Q: The target is Stress-response A/B barrel domain-containing protein: MSANLSASLRHVVLFAFKDAAGADEIDAIASDFATLKNAIPAVAGFEWGTNVSPEGLNQGFTHCFTLSFRSVEDRDAYLVHPEHQRFVSTLGGLLEKSLVIDYWAQEE

The starting binder is a nanobody, numbered sequentially along its chain: QVQLVESGGGLVRTGGSLRLSCAASGSISEDTAMKWYRQAPGLQREWIATIGYEDLVRYASSVEGRFTGSRENEETVYLYLNNLEPEDTAVYYCEVFIPEENEDYWGQGTQVTVSS

Predicted structure:
Amino acid sequence: MSANLSASLRHVVLFAFKDAAGADEIDAIASDFATLKNAIPAVAGFEWGTNVSPEGLNQGFTHCFTLSFRSVEDRDAYLVHPEHQRFVSTLGGLLEKSLVIDYWAQEE
Amino acid sequence: QVQLVESGGGLVRTGGSLRLSCAASGSISEDTAMKWYRQAPGLQREWIATIGYEDLVRYASSVEGRFTGSRENEETVYLYLNNLEPEDTAVYYCEVFIPEENEDYWGQGTQVTVSS
């Protein structure tokens, strides 16, 4: 039994930004996303990074954020939380596209 | 639908100050971030500041320390422009994104001109 089983619901978010989105604004968005882990109790884990894959298969996605939740109820509470809504409002005209996958982590 | 109206632009001398305001109407809440951008002639639109909940404000590096954003209420934000220089000459716009509508709304802009 590992601690990962208690927070094994992953919420993975990939962002591709429009060419017009400036580096300062993109950095501010990543910092704002990172604050949600402290502002929203439902978030059990959080990490992020930028693409370093050499294969050229990232399809324009440059930023990846991975959140962990203990339950579907916690993930749902996160999605409707006022702090999450404020963050989403900052993304608007900057995203070319986003990709979101939720899954239960599999361990060996 | 949201409508945005900027005001407070004008002509000022180098070193001067202005207060810009943006008033929103329609379905907007204090959870909705309001942003400031500017566009100088011949340049791309530049992000200046994001004004969020509880006076959380982010600034572009080009204006940090000189510009100050604040939020009066869910519908009104200000941008205080201090120590203005000629390179700050631009049309200043406010913007909101409404996630429920998947829509960006922009004001008409207010002109700021800084003379040397």

A: All structures and binding changes here are computed, reflecting how a model judges each variant's interface, and none is measured.

Q: What happens to binding if we go with T32L/L56T in the nanobody?

A: It is predicted to improve. In CDR1, threonine only grazed the target's S89, whereas the longer leucine rests against it. In CDR2, T56 meets the target's R86, where L56 had no stable partner. Either could outweigh the hydrogen bond lost between the binder's D104 and the target's G93 backbone. This variant becomes the current lead.

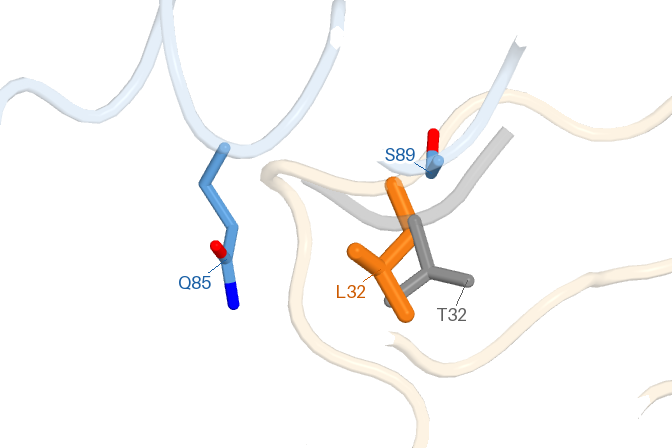
T32L beside target Q85 and S89, with the old side chain gray, the new one orange and target residues blue. Only one of the repeated predictions is pictured each time, with dashes for its possible hydrogen bonds; some don't hold up in repeat predictions, and the text doesn't count them.

Q: How would you characterise the impact of D31I/L32I on the bound state?

A: It is modelled as less stable, so the current lead stays. Although I32 reaches target Q85, R86 and S89, I31 gives up aspartate's contacts with target P82 and Q85 and its backbone hydrogen bond to R86. The binder's A33 also loses its backbone bond to S89, suggesting that CDR1 sits differently.

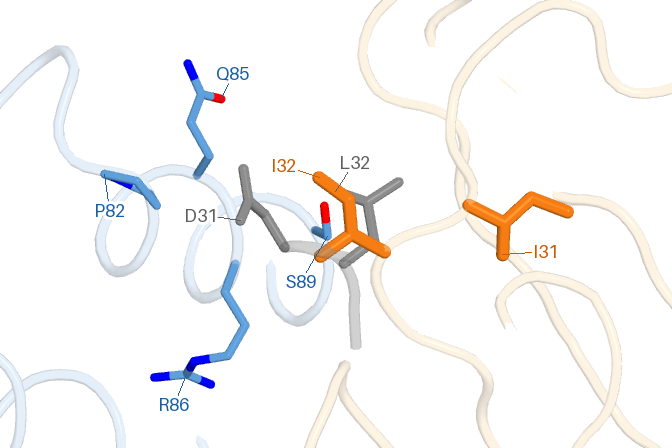
L32I and D31I with target P82, Q85, R86 and S89.

Q: How does D31Y/F97L fare against the current lead?

A: Far worse, by prediction. Y31 retains target P82 but loses Q85 and the backbone bond to R86. In CDR3, L97 still touches target S89 and G92. Leucine may cover them less well than a flat ring, but the contacts hardly explain so large a drop.

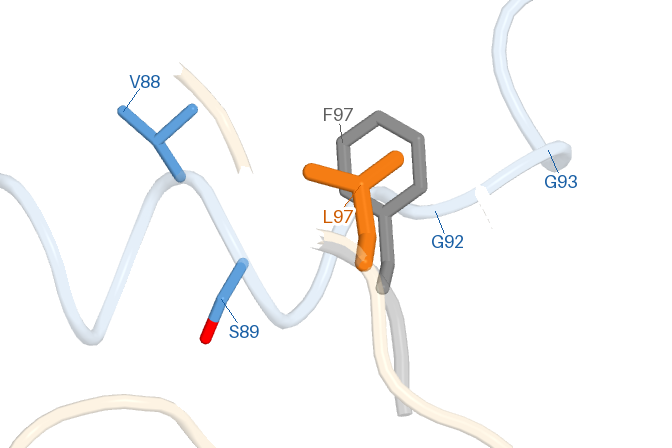
F97L with target V88, S89, G92 and G93.

Q: Is A33E/K35T expected to keep, gain or lose binding?

A: It is expected to lose a great deal, and the model cannot place it reliably. The binder's K35 formed a salt bridge with target E25 and a hydrogen bond to the T90 backbone. Threonine is short and uncharged, and E33 adds an acid where alanine's backbone bonded to target S89. Either could be damaging.

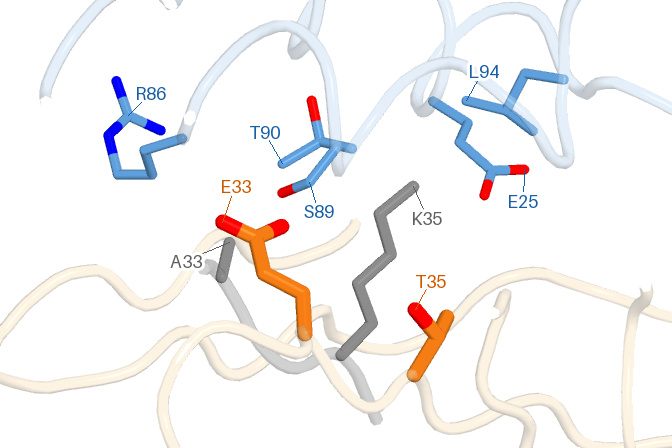
A33E and K35T with target E25, R86, S89 and T90.

Q: Is D31K/F97P a stronger or weaker binder than the current lead?

A: Much weaker in the prediction, with no trustworthy bound arrangement. Proline removes the ring lying against target S89 and G92 and constrains the CDR3 backbone. K31 reverses a charge near target R86. Their separate effects are unknown.

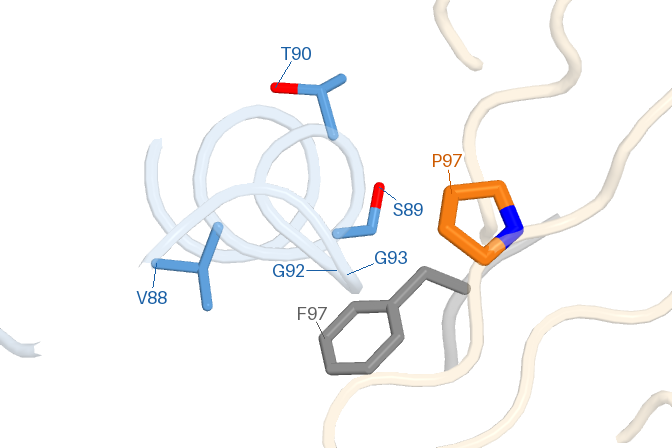
F97P with target V88, S89, T90 and G92.

Q: Suppose Y53T/E54G/R58F were introduced. What would happen to binding?

A: It would likely improve, making this the current lead. All three lie in CDR2. T53 hydrogen-bonds to target E83 and touches R86, where tyrosine had no lasting contact in the previous lead. F58 gives up arginine's salt bridge with target D32 but spreads over A28, S31 and D32, a helix face that may suit a ring. Position 54 stays clear of the target.

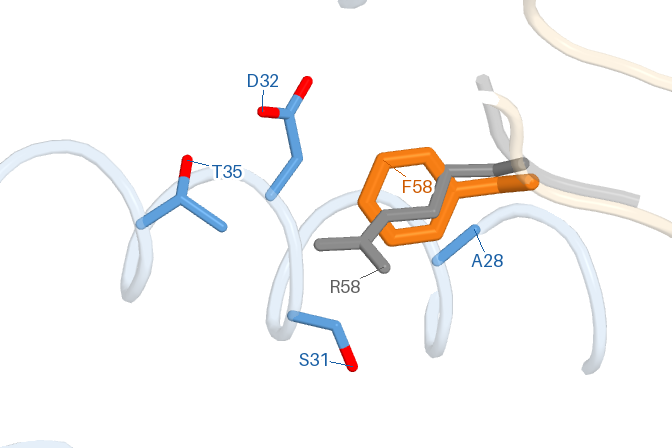
R58F with target A28, S31, D32 and T35.

Q: What happens to binding with L32G/F58I?

A: Predicted binding falls sharply, and the nanobody shifts on the target. Glycine loses leucine's contact with target S89, while I58 only skims the helix that the ring covered. The binder's K35 trades its backbone partner, target T90, for G92. Other new contacts appear but apparently cannot make up for the lost side chains.

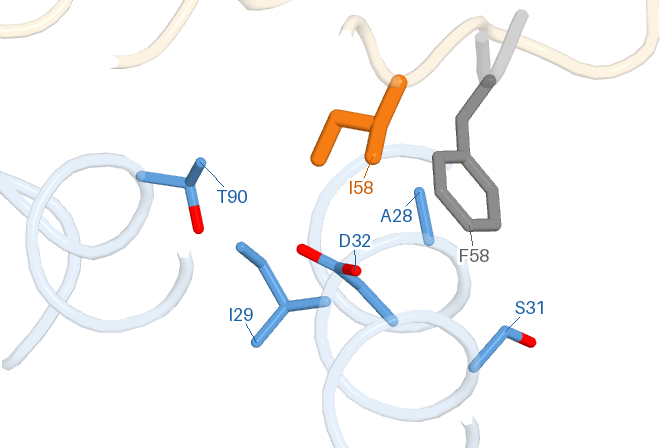
F58I with target A28, I29, S31, D32 and T90.

Q: What impact does D31I/V57I have on the bound state?

A: It is predicted to be stabilised, giving a new current lead. Neither isoleucine holds a contact with the target, so the effect is probably indirect. The binder's L32 moves from target S89 to Q85 and R86, and T56 gains a hydrogen bond to R86. Against that, position 31 loses target P82, and the binder's A33 and T53 lose their bonds to S89 and E83. D31I also appeared in a weaker variant, so its companions seem to matter.

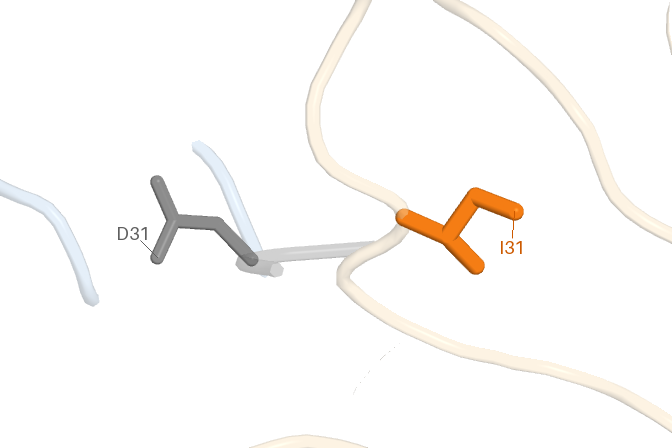
D31I, with the old binder laid onto the new pose and no target residue near enough to draw.

Q: How does T56E/P99Y fare against the current lead?

A: It is predicted to fare worse. E56 replaces threonine's hydrogen bond to target R86 with a salt bridge, but also approaches the target's acidic E83, and repulsion may cancel the benefit. In CDR3, Y99 keeps target V88 but loses S89, while the binder's F97 slips from S89 toward G93.

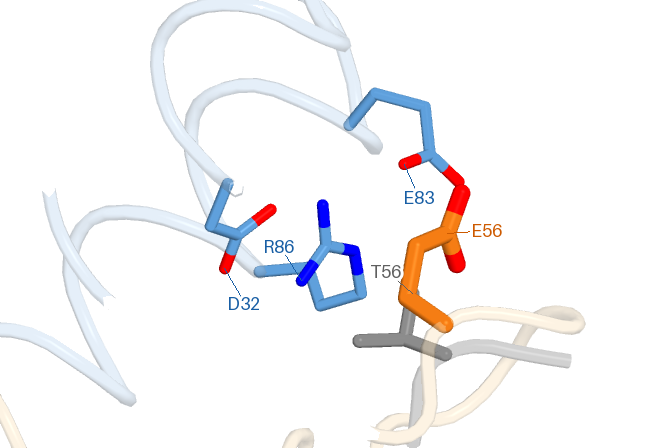
T56E with target D32, E83 and R86.

Q: Should A33V/E95D/F97Y keep, gain or lose binding?

A: It is expected to keep it at about the same level, and is not carried forward. V33 fits against target R86, S89 and T90, and Y97 preserves the ring's contacts with S89 and G92. D95 loses a faint touch on target G92, and the binder's F58 loses S31. These modest changes may simply balance.

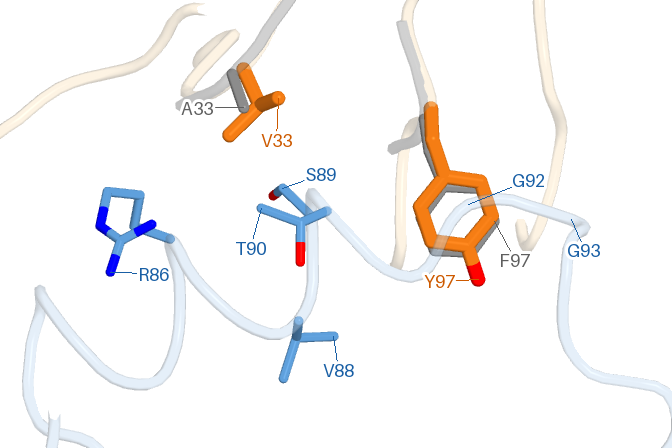
F97Y and A33V with target R86, S89, T90 and G92.

Q: Is A33Y/T56D stronger or weaker than the current lead?

A: It is predicted to be far weaker, and no dependable complex emerges. Alanine sat just off target S89 and T90, in a space that may take valine but not tyrosine. D56 replaces the threonine bonded to target R86 with an acid, risking repulsion from E83.

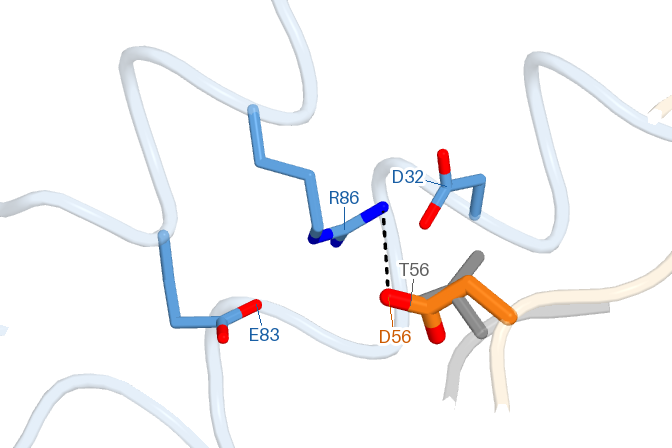
T56D with target D32, E83 and R86.

Q: Suppose we introduced A33L/D104F. What would happen?

A: Binding would probably weaken greatly, as the model finds no convincing placement. Leucine may again crowd position 33. In the current lead, D104 of CDR3 hydrogen-bonds to the target's G93 backbone, which a phenylalanine side chain cannot do.

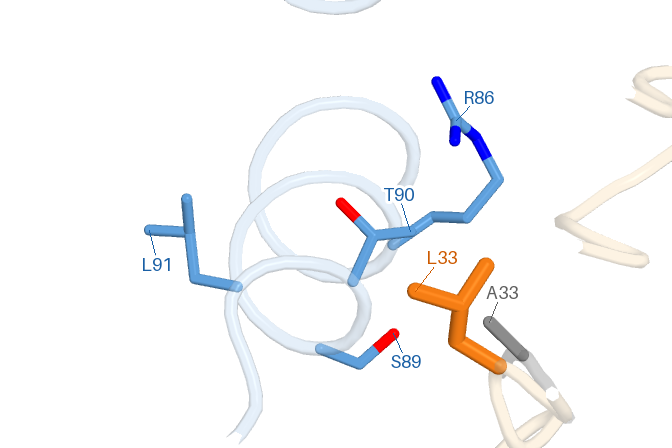
A33L, laid onto the earlier design's pose, with target R86, S89, T90 and L91.

Q: What happens to binding if we go with L32T/T53Y/E103R?

A: It gets weaker in the model. Restoring threonine at 32 exchanges leucine's contacts with target Q85 and R86 for a brush with S89. Y53 leans on R86 and the binder's A33 regains its backbone bond to S89, but T56 loses its hydrogen bond to R86, perhaps a poor trade. Position 103 engages the target with neither charge.

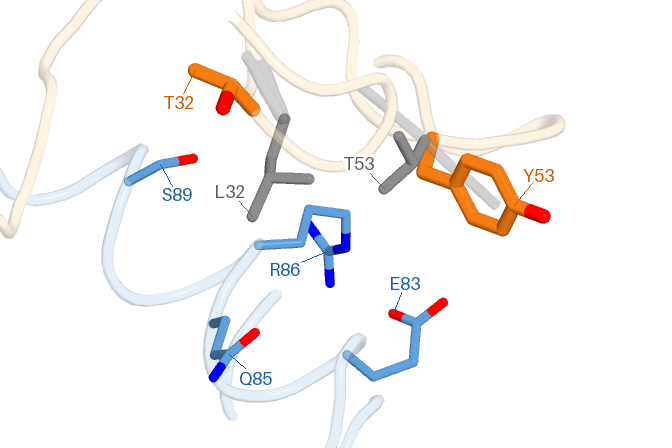
L32T and T53Y with target E83, Q85, R86 and S89.

Q: How would you characterise the impact of G52L/F58K on the bound state?

A: It is predicted to be destabilised. K58 forms a salt bridge with target D32 but abandons the ring's contacts with A28 and S31. L52 presses against target R86, and the binder's T53 gains a backbone bond there, yet T56 loses R86 altogether. The added leucine may displace it.

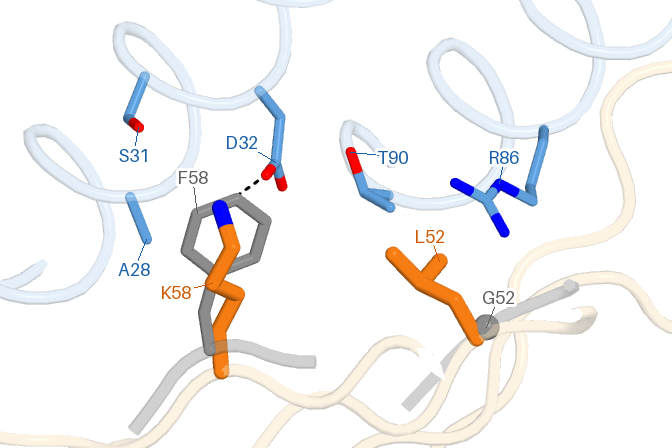
F58K and G52L with target A28, S31, D32 and R86.

Q: How does L32T/T53S/T56F compare with the current lead?

A: It fares worse computationally. T32 again loses target Q85 and R86, and S53 drops threonine's light contacts. F56 lies against target D32 and R86, but has no hydroxyl to bond with the arginine. Regained contacts, from the binder's I31 to P82 and A33 to S89, apparently fall short.

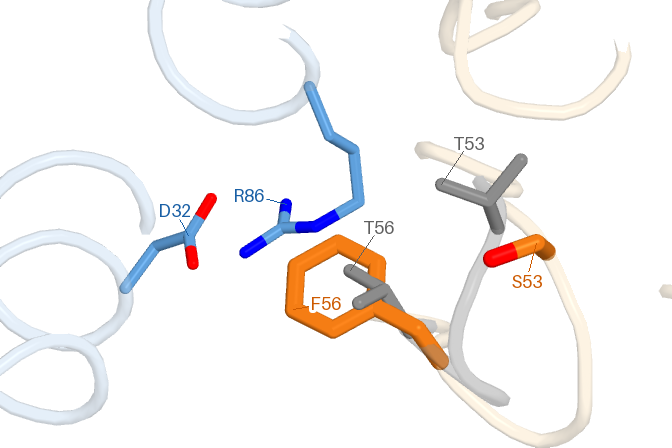
T56F and T53S with target D32 and R86.

Q: Is T56W/E95N expected to keep, gain or lose binding?

A: It is likely to lose heavily. W56 touches target T35, E83 and R86, hydrogen-bonding to E83 instead of R86, while N95 loses a marginal contact with target G92. The contacts do not explain the size of the loss. Tryptophan's bulk or the missing charge at 95 could contribute.

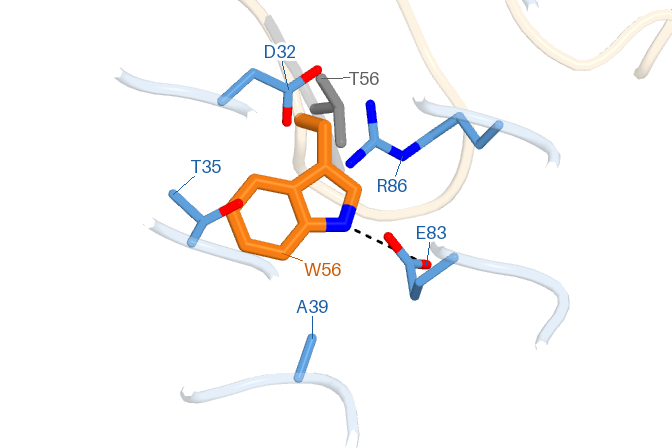
T56W with target T35, E83 and R86.

Q: Is L32S/T53W a stronger or weaker binder than the current lead?

A: Much weaker, as modelled. The small S32 keeps target R86 but loses Q85, and W53 only grazes R86 despite its size. The binder's T56 loses its bond to R86 and F58 loses S31, suggesting a disturbance across CDR2.

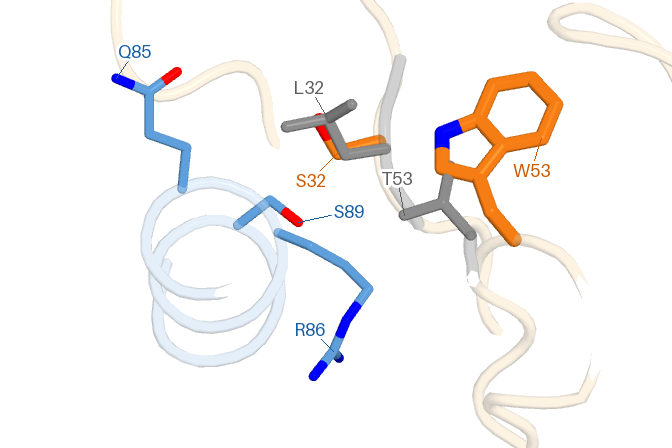
L32S and T53W with target Q85, R86 and S89.

Q: Suppose E95K/F97L/D104K were introduced. What would happen to binding?

A: It would probably weaken severely, with no credible docked structure. Two CDR3 acids become bases, including the one bonded to the target's G93 backbone, and the ring over target S89 and G92 disappears. The loss cannot be assigned to one replacement.

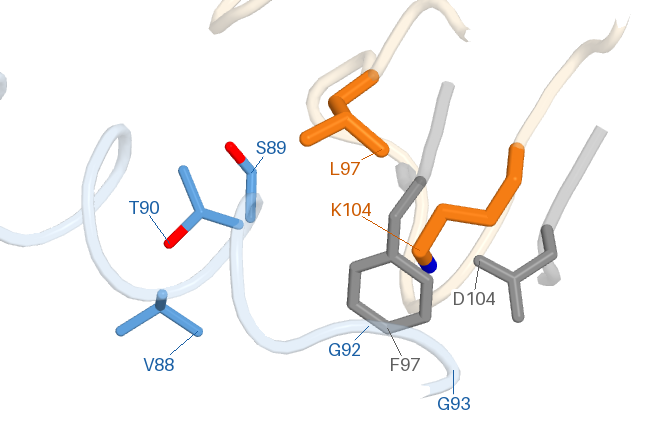
F97L and D104K with target S89, T90, G92 and G93.

Q: What happens to binding with L32F/T53E/F97N?

A: It is predicted to drop steeply. F32 meets target S89 instead of Q85 and R86, and E53 makes only glancing contacts. The small, polar N97 leaves S89 for target G92 and G93. The binder's K35, F58 and P99 lose packing against T90, S31 and V88 respectively, so the fit seems to loosen widely, despite a new bond from K35 to the G92 backbone.

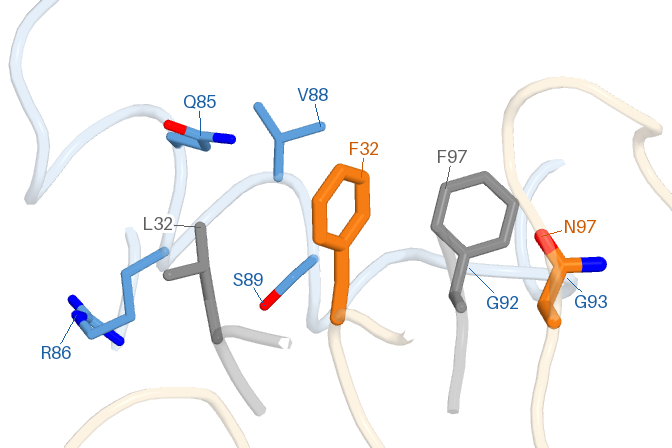
F97N and L32F with target Q85, R86, S89 and G92.

Q: Which design comes out best overall?

A: The current lead, carrying D31I/T32L/Y53T/E54G/L56T/V57I/R58F. It is predicted to bind far better than the start, with a confidently modelled interface: QVQLVESGGGLVRTGGSLRLSCAASGSISEILAMKWYRQAPGLQREWIATIGTGDTIFYASSVEGRFTGSRENEETVYLYLNNLEPEDTAVYYCEVFIPEENEDYWGQGTQVTVSS

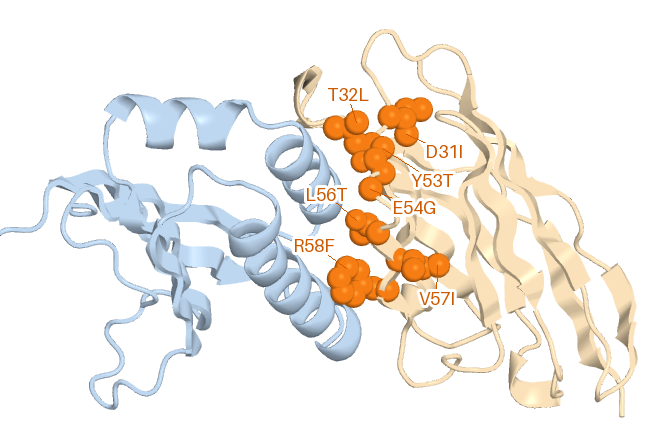
The final complex, with the target pale blue, the binder pale orange and side chains that differ from the start as orange spheres.

Q: What does this target want from a binder?

A: The predictions favor covering two helical stretches and an adjoining loop, though every variant combined replacements, so individual preferences are inferences.

Along the target's D24 to D32, they favor an aromatic ring at binder position 58, over A28, S31 and D32, and lysine at 35, pairing with E25 and bonding to the T90 backbone. The nanobody's framework contributes too, though it was never varied: Y37 bonds to E25, S61 bonds to D24, and W47 covers D24, E25 and A28.

Along the target's E83 to T90, they favor leucine at binder position 32, against Q85 and R86, and the small, neutral hydroxyl of threonine at 56, bonding to R86. The binder's T50 rests on T90 and P99 on V88 and S89. Toward the target's loop, they favor phenylalanine or tyrosine at 97, over S89 and G92, and aspartate at 104 for the G93 backbone.

The predictions argue against anything larger than valine at binder position 33, bulk at 52 or 53, acids or large rings at 56, losing the ring at 58 or 97, and reversing the charges at 95 and 104. An added salt bridge or a wider spread of contacts did not ensure better predicted binding.